# Side-chain swaps in a minibinder for a sensory transduction regulator

The target is a sensory transduction regulator from Actinomycetes.

Target sequence: MGFFTKDTSVPLQPAPPALGPLSRDRITGALDARDMQYGIDDDGDVGGYWDGHLFYFFLLGGNGEFLQTRGRWNRKVGPDQLGRLLELVNEWNATHLWPKGYVRLEDEVVGVYAEHTVDYEHGVADAQVDLQLACGISTALQLFEHLDEQYPAEAAAAKAAQEQD

Starting minibinder sequence: MSREKREFTDKAEIAALAAEELMAFIDRHNLGGRPITAAQRARIRRIFANPERGLLESFQFAGQEIGATDAEMQQIHQAFLSFRKRYEYVR

A model of the two together, with the target as the first chain:
Amino acid sequence: MGFFTKDTSVPLQPAPPALGPLSRDRITGALDARDMQYGIDDDGDVGGYWDGHLFYFFLLGGNGEFLQTRGRWNRKVGPDQLGRLLELVNEWNATHLWPKGYVRLEDEVVGVYAEHTVDYEHGVADAQVDLQLACGISTALQLFEHLDEQYPAEAAAAKAAQEQD
Amino acid sequence: MSREKREFTDKAEIAALAAEELMAFIDRHNLGGRPITAAQRARIRRIFANPERGLLESFQFAGQEIGATDAEMQQIHQAFLSFRKRYEYVR
Repeated sequence: MGFFTKDTSVPLQPAPPALGPLSRDRITGALDARDMQYGIDDDGDVGGYWDGHLFYFFLLGGNGEFLQTRGRWNRKVGPDQLGRLLELVNEWNATHLWPKGYVRLEDEVVGVYAEHTVDYEHGVADAQVDLQLACGISTALQLFEHLDEQYPAEAAAAKAAQEQD
Repeated sequence: MSREKREFTDKAEIAALAAEELMAFIDRHNLGGRPITAAQRARIRRIFANPERGLLESFQFAGQEIGATDAEMQQIHQAFLSFRKRYEYVR
């Protein structure tokens, strides 16, 4: 996996790839190229589950020019943990370039989200779409694994293998 | 039962159907390790009744409601994909 890894040896390359507008088909094309499993939601949004966590890949902005990868941490943690999760996520944001983490109180659970948003108003090459999707997924999963370390009972329950007869 | 795609023009109707099919899937595969309680069924129906949620999100929240493991969430994802192959929302 090459997100965050700079694979920037200076090759003798042909002309730079043409930049084109961001589109849903370019997002699903990038996921297909990585053999990643996703679905198209009833609203048309692209998404799926990575390690049990919900991900969406949104086209935002007035012209669909912002690529946003958004993950949601899938552990059930009650409202009494809101303060701790705010502190954990704030510290992650202060010490990491990606993702943008945030916390929401959602009825009887605390929701933790990880977002990675890139502005492509001037177009984007396929390699850049691929890189930023990978970055958004992988850095969200890194934050979620860090949270799992802080909530080991909830993480252990979620990671338990299903017993088979 | 027919394998033809079924089309719906009402988002609330397809969401309600999805909730019932997911709960049946959960019971058939013993996801969460115990039967869904009546209270959990009611909460899952409320999850799917929220018009601002897409089905992927509703499927995950239902999985969280029953304490699905990460492996069981992959099964729930497959249930979602199967549902989408069989049912189409047409605006």

All structures and binding effects described here come from prediction rather than measurement.

## A71R

Here A71R sharply lowers predicted binding relative to the template, the best design so far and at this point the starting sequence. Neither alanine nor arginine at this position in binder helix 4 makes a lasting contact with the target. The binder nevertheless shifts, and its Glu57 stops resting against target Tyr56, suggesting an indirect effect.

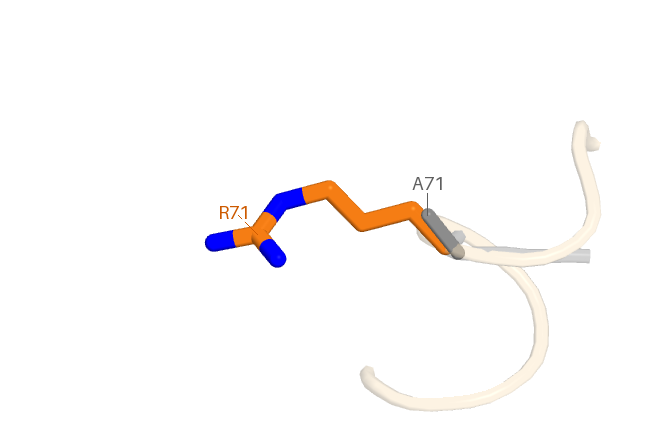
A71R, with the old binder overlaid on the new pose, the old side chain gray and the new orange; target residues, blue in these close-ups, are too distant to appear. Dashes in these pictures mark polar contacts in a single prediction; the discussion ignores those that don't recur across predictions.

## F61L/H77F

The interaction made by the F61L/H77F variant is predicted to lose much of the template's strength. In the template, Phe61 of helix 3 lies against target Arg72, and His77 of helix 4 meets target Gln37, Tyr38, Gly48 and Tyr49. The variant cannot be placed reliably, and this pair alone does not show which swap is responsible.

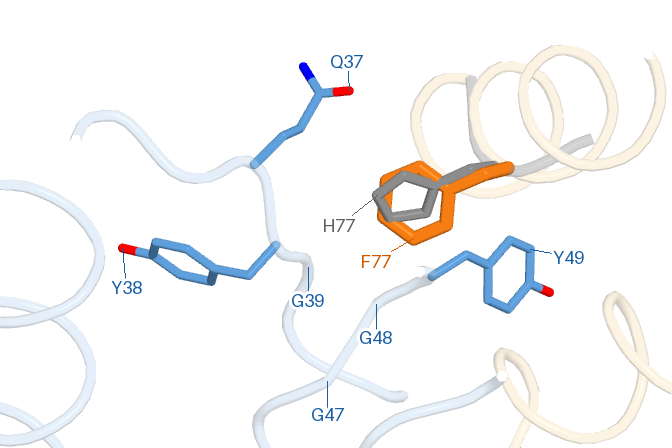
H77F overlaid on the template's pose, with target Gln37, Tyr38, Gly48 and Tyr49.

## R53Y

Once R53Y is introduced, binding is expected to decrease greatly. Binder Arg53 sits in a loop and has no persistent partner on the target, yet the tyrosine variant has no dependable docking position. The contacts do not explain this loss.

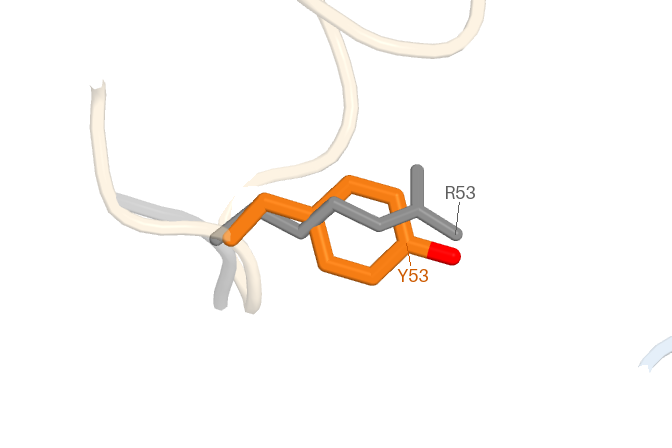
R53Y overlaid on the template's pose, with no target residue near enough to draw.

## D70L/H77F

The D70L/H77F variant is modelled to bind far less tightly than the template. Binder Phe77 keeps the histidine's partners. Leu70, in helix 4, retains contact with target Asp51 and a backbone hydrogen bond to target Ala158, but loses the aspartate's salt bridge to target Arg75 and its close fit against target Gly52 and Ala158. Binder Gln64 also leaves target Lys76. Removing the charge pair is a plausible cause, though the swap is not isolated.

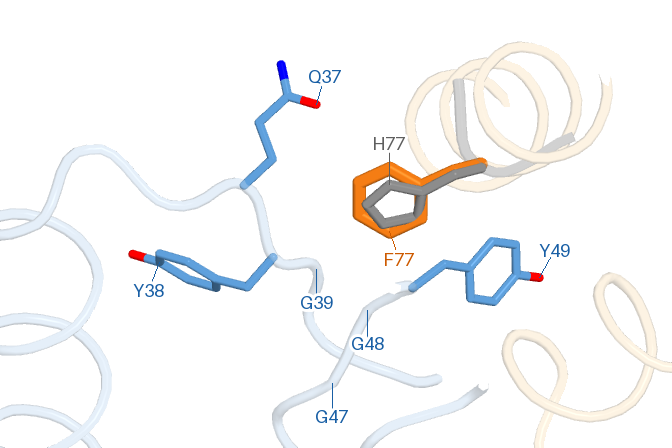
H77F beside target Gln37, Tyr38, Gly48 and Tyr49.

## F80L

With F80L, the binder's predicted hold on the target loosens greatly. Phe80 in helix 4 only grazes the target strand at Gly39, Ile40 and Asp41, and the leucine variant yields no trustworthy complex. Such light contact explains little, although the larger ring may help support the binder's own helices.

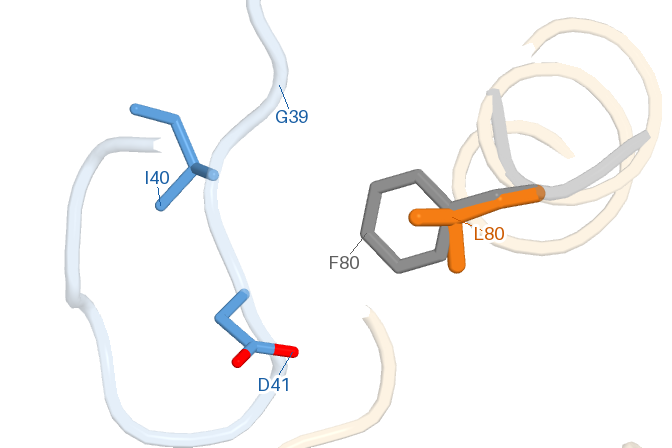
F80L overlaid on the template's pose, with target Gly39, Ile40 and Asp41.

## N30S/M73A

Here N30S/M73A lowers computed binding by a wide margin. Binder Asn30, in a loop, merely brushes target Gln162, whereas Met73 of helix 4 rests on target Tyr49 and Gly52. The variant's placement is uncertain. Alanine could leave a gap where methionine covers the tyrosine ring, but the serine may also contribute.

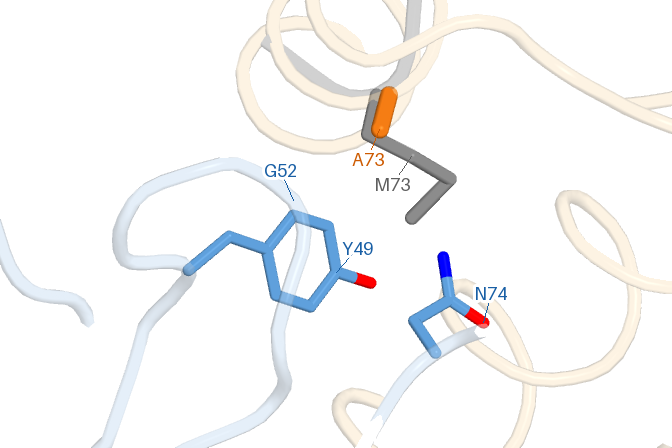
M73A overlaid on the template's pose, with target Tyr49, Gly52 and Asn74.

## L55M/F59I

The interaction made by the L55M/F59I variant is expected to be much weaker than the template's. Both positions lie in binder helix 3. Leu55 forms backbone hydrogen bonds to target Asp41 and Asp42 and leans on Asp42, while Phe59 skims target Tyr49. No reliable complex emerges, perhaps because reshaping these side chains disturbs how the helix is seated.

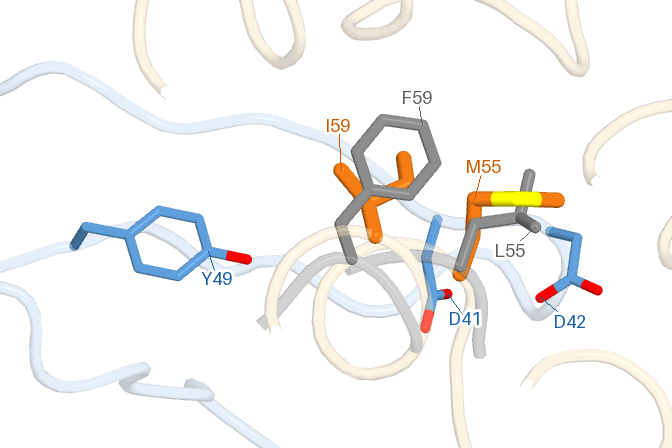
L55M/F59I near target Asp41, Asp42 and Tyr49.

## F61Y

Once F61Y is made, predicted binding falls steeply relative to the template. The swap adds only a hydroxyl to the binder ring that lies against target Arg72. Tyrosine is ordinarily a reasonable neighbor for arginine, so the template's contacts do not explain why this variant finds no clear binding position.

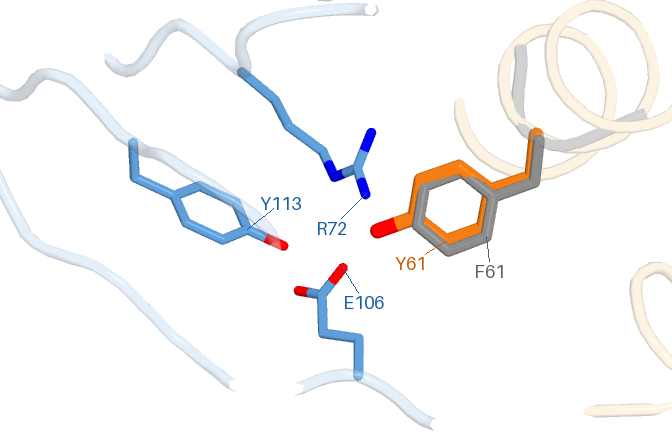
F61Y overlaid on the template's pose, with target Arg72, Glu106 and Tyr113.

## T69L

The complex with the T69L variant is predicted to be far weaker than the template's. Binder Thr69, in the loop before helix 4, touches target Ala158; with leucine, the binder's position is unresolved. A threonine just ahead of a helix often caps it with a hydrogen bond, and leucine's inability to do so may matter here.

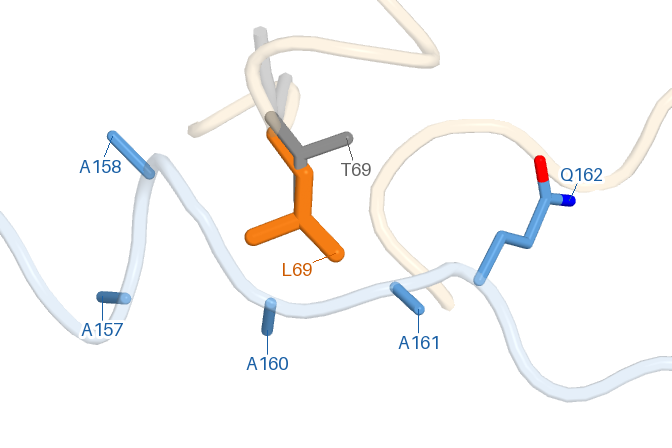
T69L overlaid on the template's pose, with target Ala157, Ala158 and Gln162.

## L55I/R84M

With L55I/R84M, the modelled hold on the target loosens drastically. Binder Leu55 and Arg84 both lie against target Asp42, and Arg84, in helix 4, also hydrogen-bonds to the backbone of target Ile40. Methionine cannot donate that bond, and isoleucine brings a branch close to the binder's backbone. Either change might account for the lack of a credible complex.

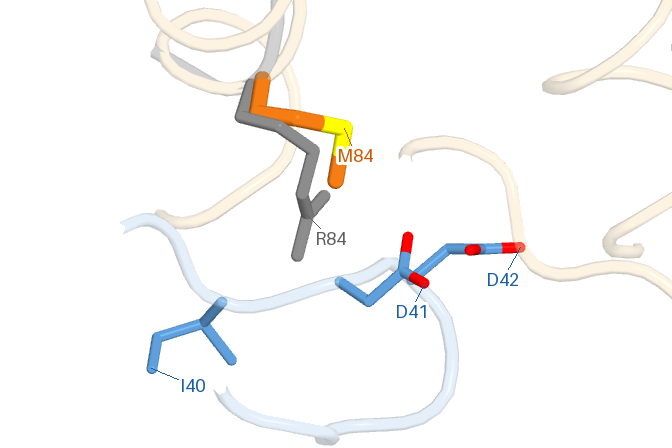
R84M overlaid on the template's pose, with target Ile40, Asp41 and Asp42.

## L55F

Here L55F markedly lowers predicted binding, and the variant has no well-defined position on the target. This time the swap at binder position 55 stands alone. A rigid ring may fit poorly where the backbone must reach target Asp41 and Asp42. A need for leucine's particular shape would also fit the methionine and isoleucine variants.

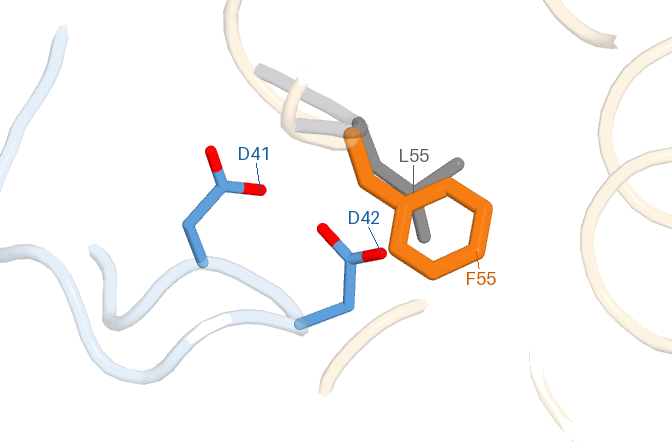
L55F overlaid on the template's pose, with target Asp41 and Asp42.

## F59W/D70W

The interaction made by the F59W/D70W variant is computed to lose a great deal of strength. One tryptophan enlarges the binder side chain at the edge of target Tyr49. The other replaces the small acid that pairs with target Arg75 and fits against target Asp51, Gly52 and Ala158. Crowding and the missing charge are both possible causes, but the modelled complex is too uncertain to tell.

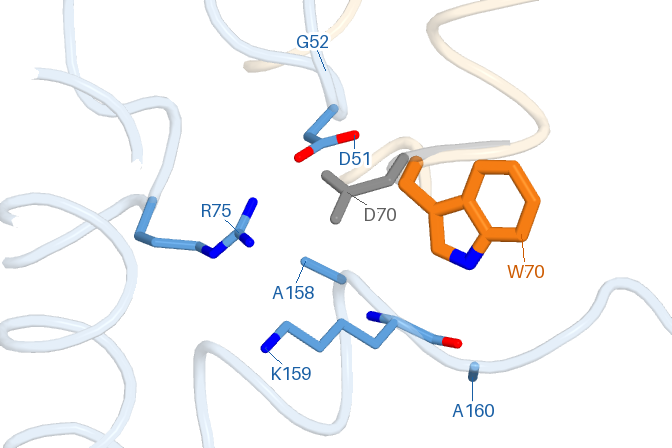
D70W overlaid on the template's pose, with target Asp51, Gly52, Arg75 and Ala158.

## H77F

Once H77F is considered on its own, binding is expected to increase, and this variant becomes the template. Binder Phe77 meets the same target residues as the histidine: Gln37, Tyr38, Gly48 and Tyr49. A nonpolar ring probably suits this patch of glycine and tyrosines better. Nearby, binder Gln74 gains a hydrogen bond to target Gln37 and binder Phe80 settles against target Asp41, while binder Leu81 leaves Gln37.

The result also points to F61L and D70L as the liabilities in the earlier pairs containing H77F.

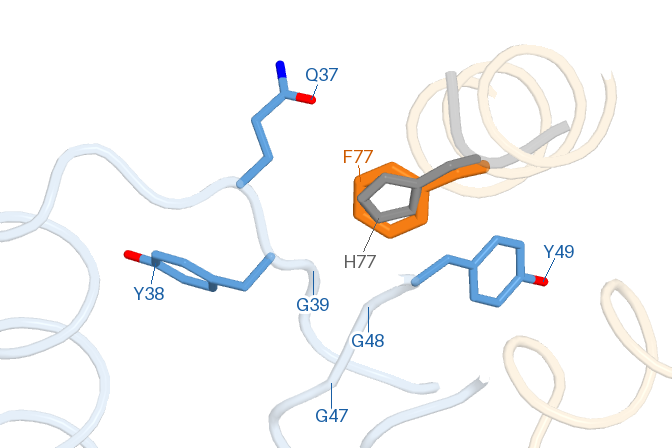
H77F with target Gln37, Tyr38, Gly48 and Tyr49.

## G32E/M73L

The G32E/M73L variant is predicted to bind much less tightly than the H77F template, and it cannot be docked with any certainty. Binder Gly32 has no regular target contact, though its loop may need glycine's flexibility. Leucine at binder position 73 may not reproduce methionine's reach toward target Tyr49 and Gly52. As with M73A, the accompanying swap leaves the cause open.

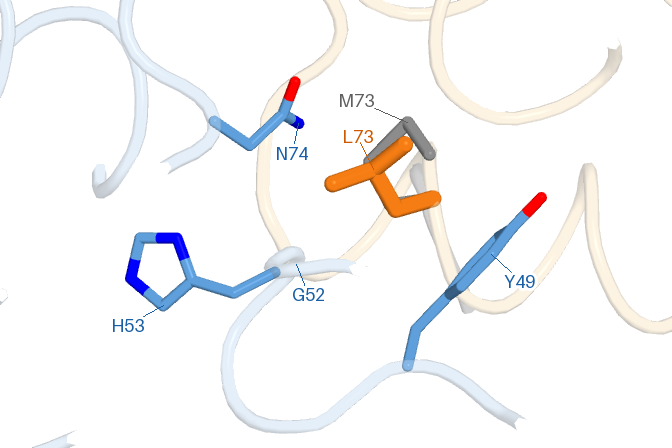
M73L overlaid on the template's pose, with target Tyr49, Gly52, His53 and Asn74.

## L56I/F61Y

With L56I/F61Y, the predicted hold on the target is essentially unchanged, and the template stays. Ile56 in binder helix 3 preserves the backbone hydrogen bonds to target Asp41 and Tyr49. It still contacts target Gly47, Tyr49 and Tyr56, but trades Gly48 and Leu54 for Gly39 and Asp41. Binder Tyr61 stays against target Arg72 and adds a hydrogen bond to it, while binder Phe80 loses target Asp41.

F61Y was very costly in the starting design, so its effect seems to depend on context, perhaps on Ile56 or Phe77.

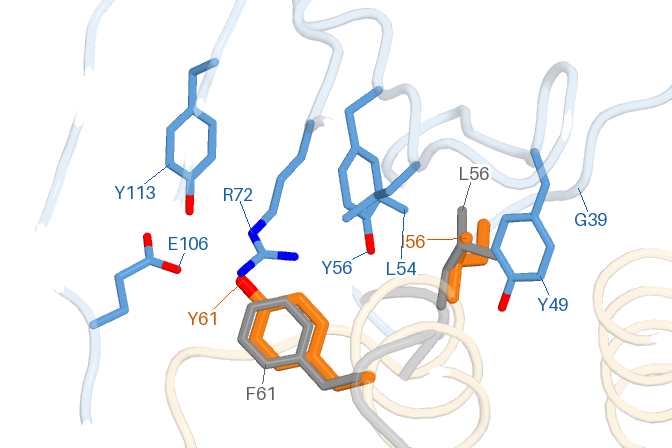
L56I/F61Y with target Gly39, Tyr49, Leu54, Tyr56 and Arg72.

## A42E/Q60W

Here A42E/Q60W raises predicted binding, and both swaps join H77F in the template. Position 42 in binder helix 2 has no sustained target contact before or after. In helix 3, Trp60 keeps the glutamine's hydrogen bonds to target Tyr49 and Gly52 and its contacts with target Tyr49, Leu54 and Asn74. The broad indole also reaches target His53, Arg72 and Trp73, although binder Phe80 slips off target Asp41. Fuller coverage of this site is a likely source of the gain, but a contribution from Glu42 cannot be excluded.

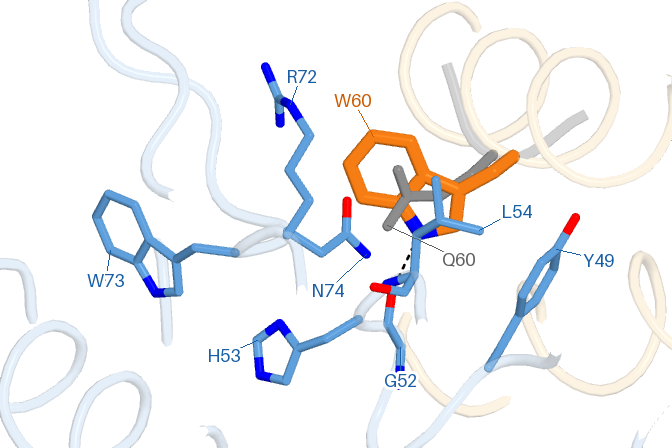
Q60W among target Tyr49, Gly52, His53, Leu54, Arg72, Trp73 and Asn74.

## W60F/R84M

The interaction made by the W60F/R84M variant is expected to keep about the strength of the template, which is retained. Binder Phe60 holds most of the tryptophan's contacts, giving up target Trp73 and the hydrogen bond to target Gly52. Binder Met84 remains against target Asp42 but loses the arginine's hydrogen bonds to the backbone of target Ile40 and Asp41. These polar links appear dispensable in this background, which casts some suspicion on L55I in the earlier L55I/R84M pair.

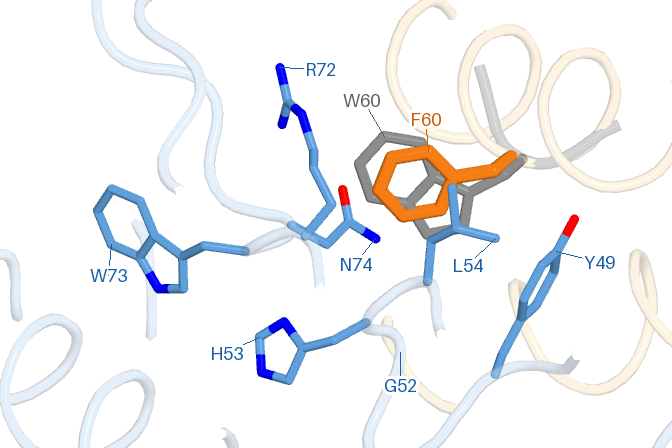
W60F with target Tyr49, His53, Leu54, Arg72, Trp73 and Asn74.

## G54L

Once G54L is introduced, binding is expected to drop far below the template's. Binder Gly54, in the loop before helix 3, lightly touches target Asp41, Asp42, Asp43 and Tyr56. Leucine makes no stable contact there. Binder Lys11 also loses its salt bridge to target Asp42, and binder Leu55 loses both its backbone hydrogen bond and its close contact with that residue. The absence of a side chain probably lets this loop approach the target closely.

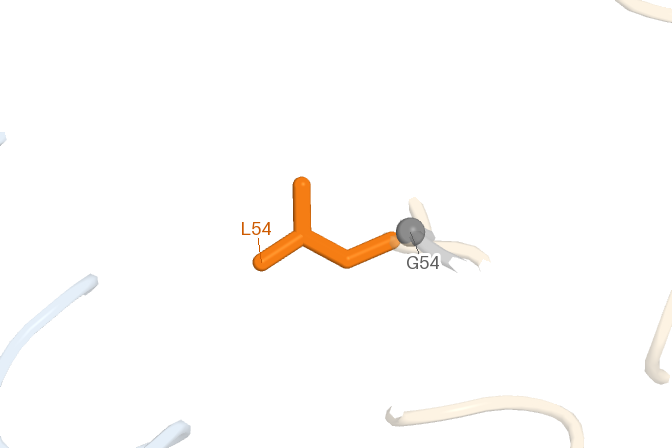
G54L with the old binder overlaid on the new pose and no target residue near enough to draw.

## The resulting design

The best design carries A42E/Q60W/H77F. It is predicted to bind far better than the starting sequence, through a confidently modelled interface.

Final sequence: MSREKREFTDKAEIAALAAEELMAFIDRHNLGGRPITAAQRERIRRIFANPERGLLESFWFAGQEIGATDAEMQQIFQAFLSFRKRYEYVR

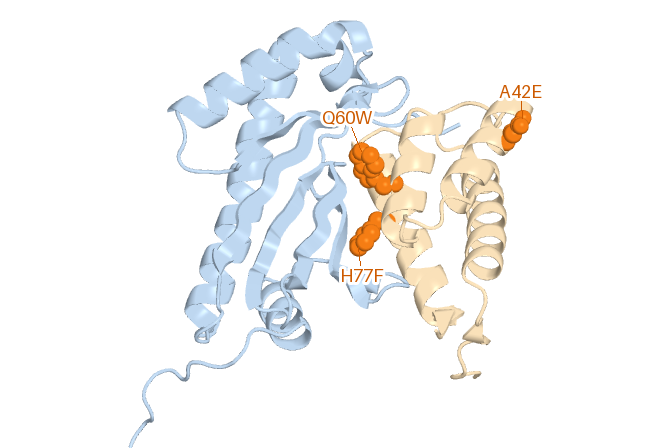
The whole final complex, with the target pale blue, the binder pale orange and the side chains that differ from the start as orange spheres.

## What the target wants from a binder

The predictions favor nonpolar side chains from binder helices 3 and 4 gathered around target Tyr49. Phenylalanine at binder position 77, over target Gln37, Tyr38, Gly48 and Tyr49, is the one improvement traced to a single swap. Position 60 appears to suit a large aromatic ring reaching target His53, Leu54 and Arg72, with tryptophan and phenylalanine both accommodated. Position 56 takes leucine or, in the pair tested, isoleucine. Met73 and Phe80 are best kept, though the evidence for Met73 comes only from paired swaps.

Around this core, the models favor preserving the binder's polar anchors: Asp70 paired with target Arg75, Lys11 paired with target Asp42, and the backbone hydrogen bonds from Leu55 and Leu56 to target Asp41, Asp42 and Tyr49. Binder Arg84 appears more replaceable.

The predictions disfavor added bulk at binder Gly54, other shapes at Leu55 or Phe59, hydrophobic replacements for Thr69 or Asp70, and leucine at position 61, where even tyrosine depends on context. Positions with no direct contact also call for care, since A71R and R53Y each carry a large predicted cost.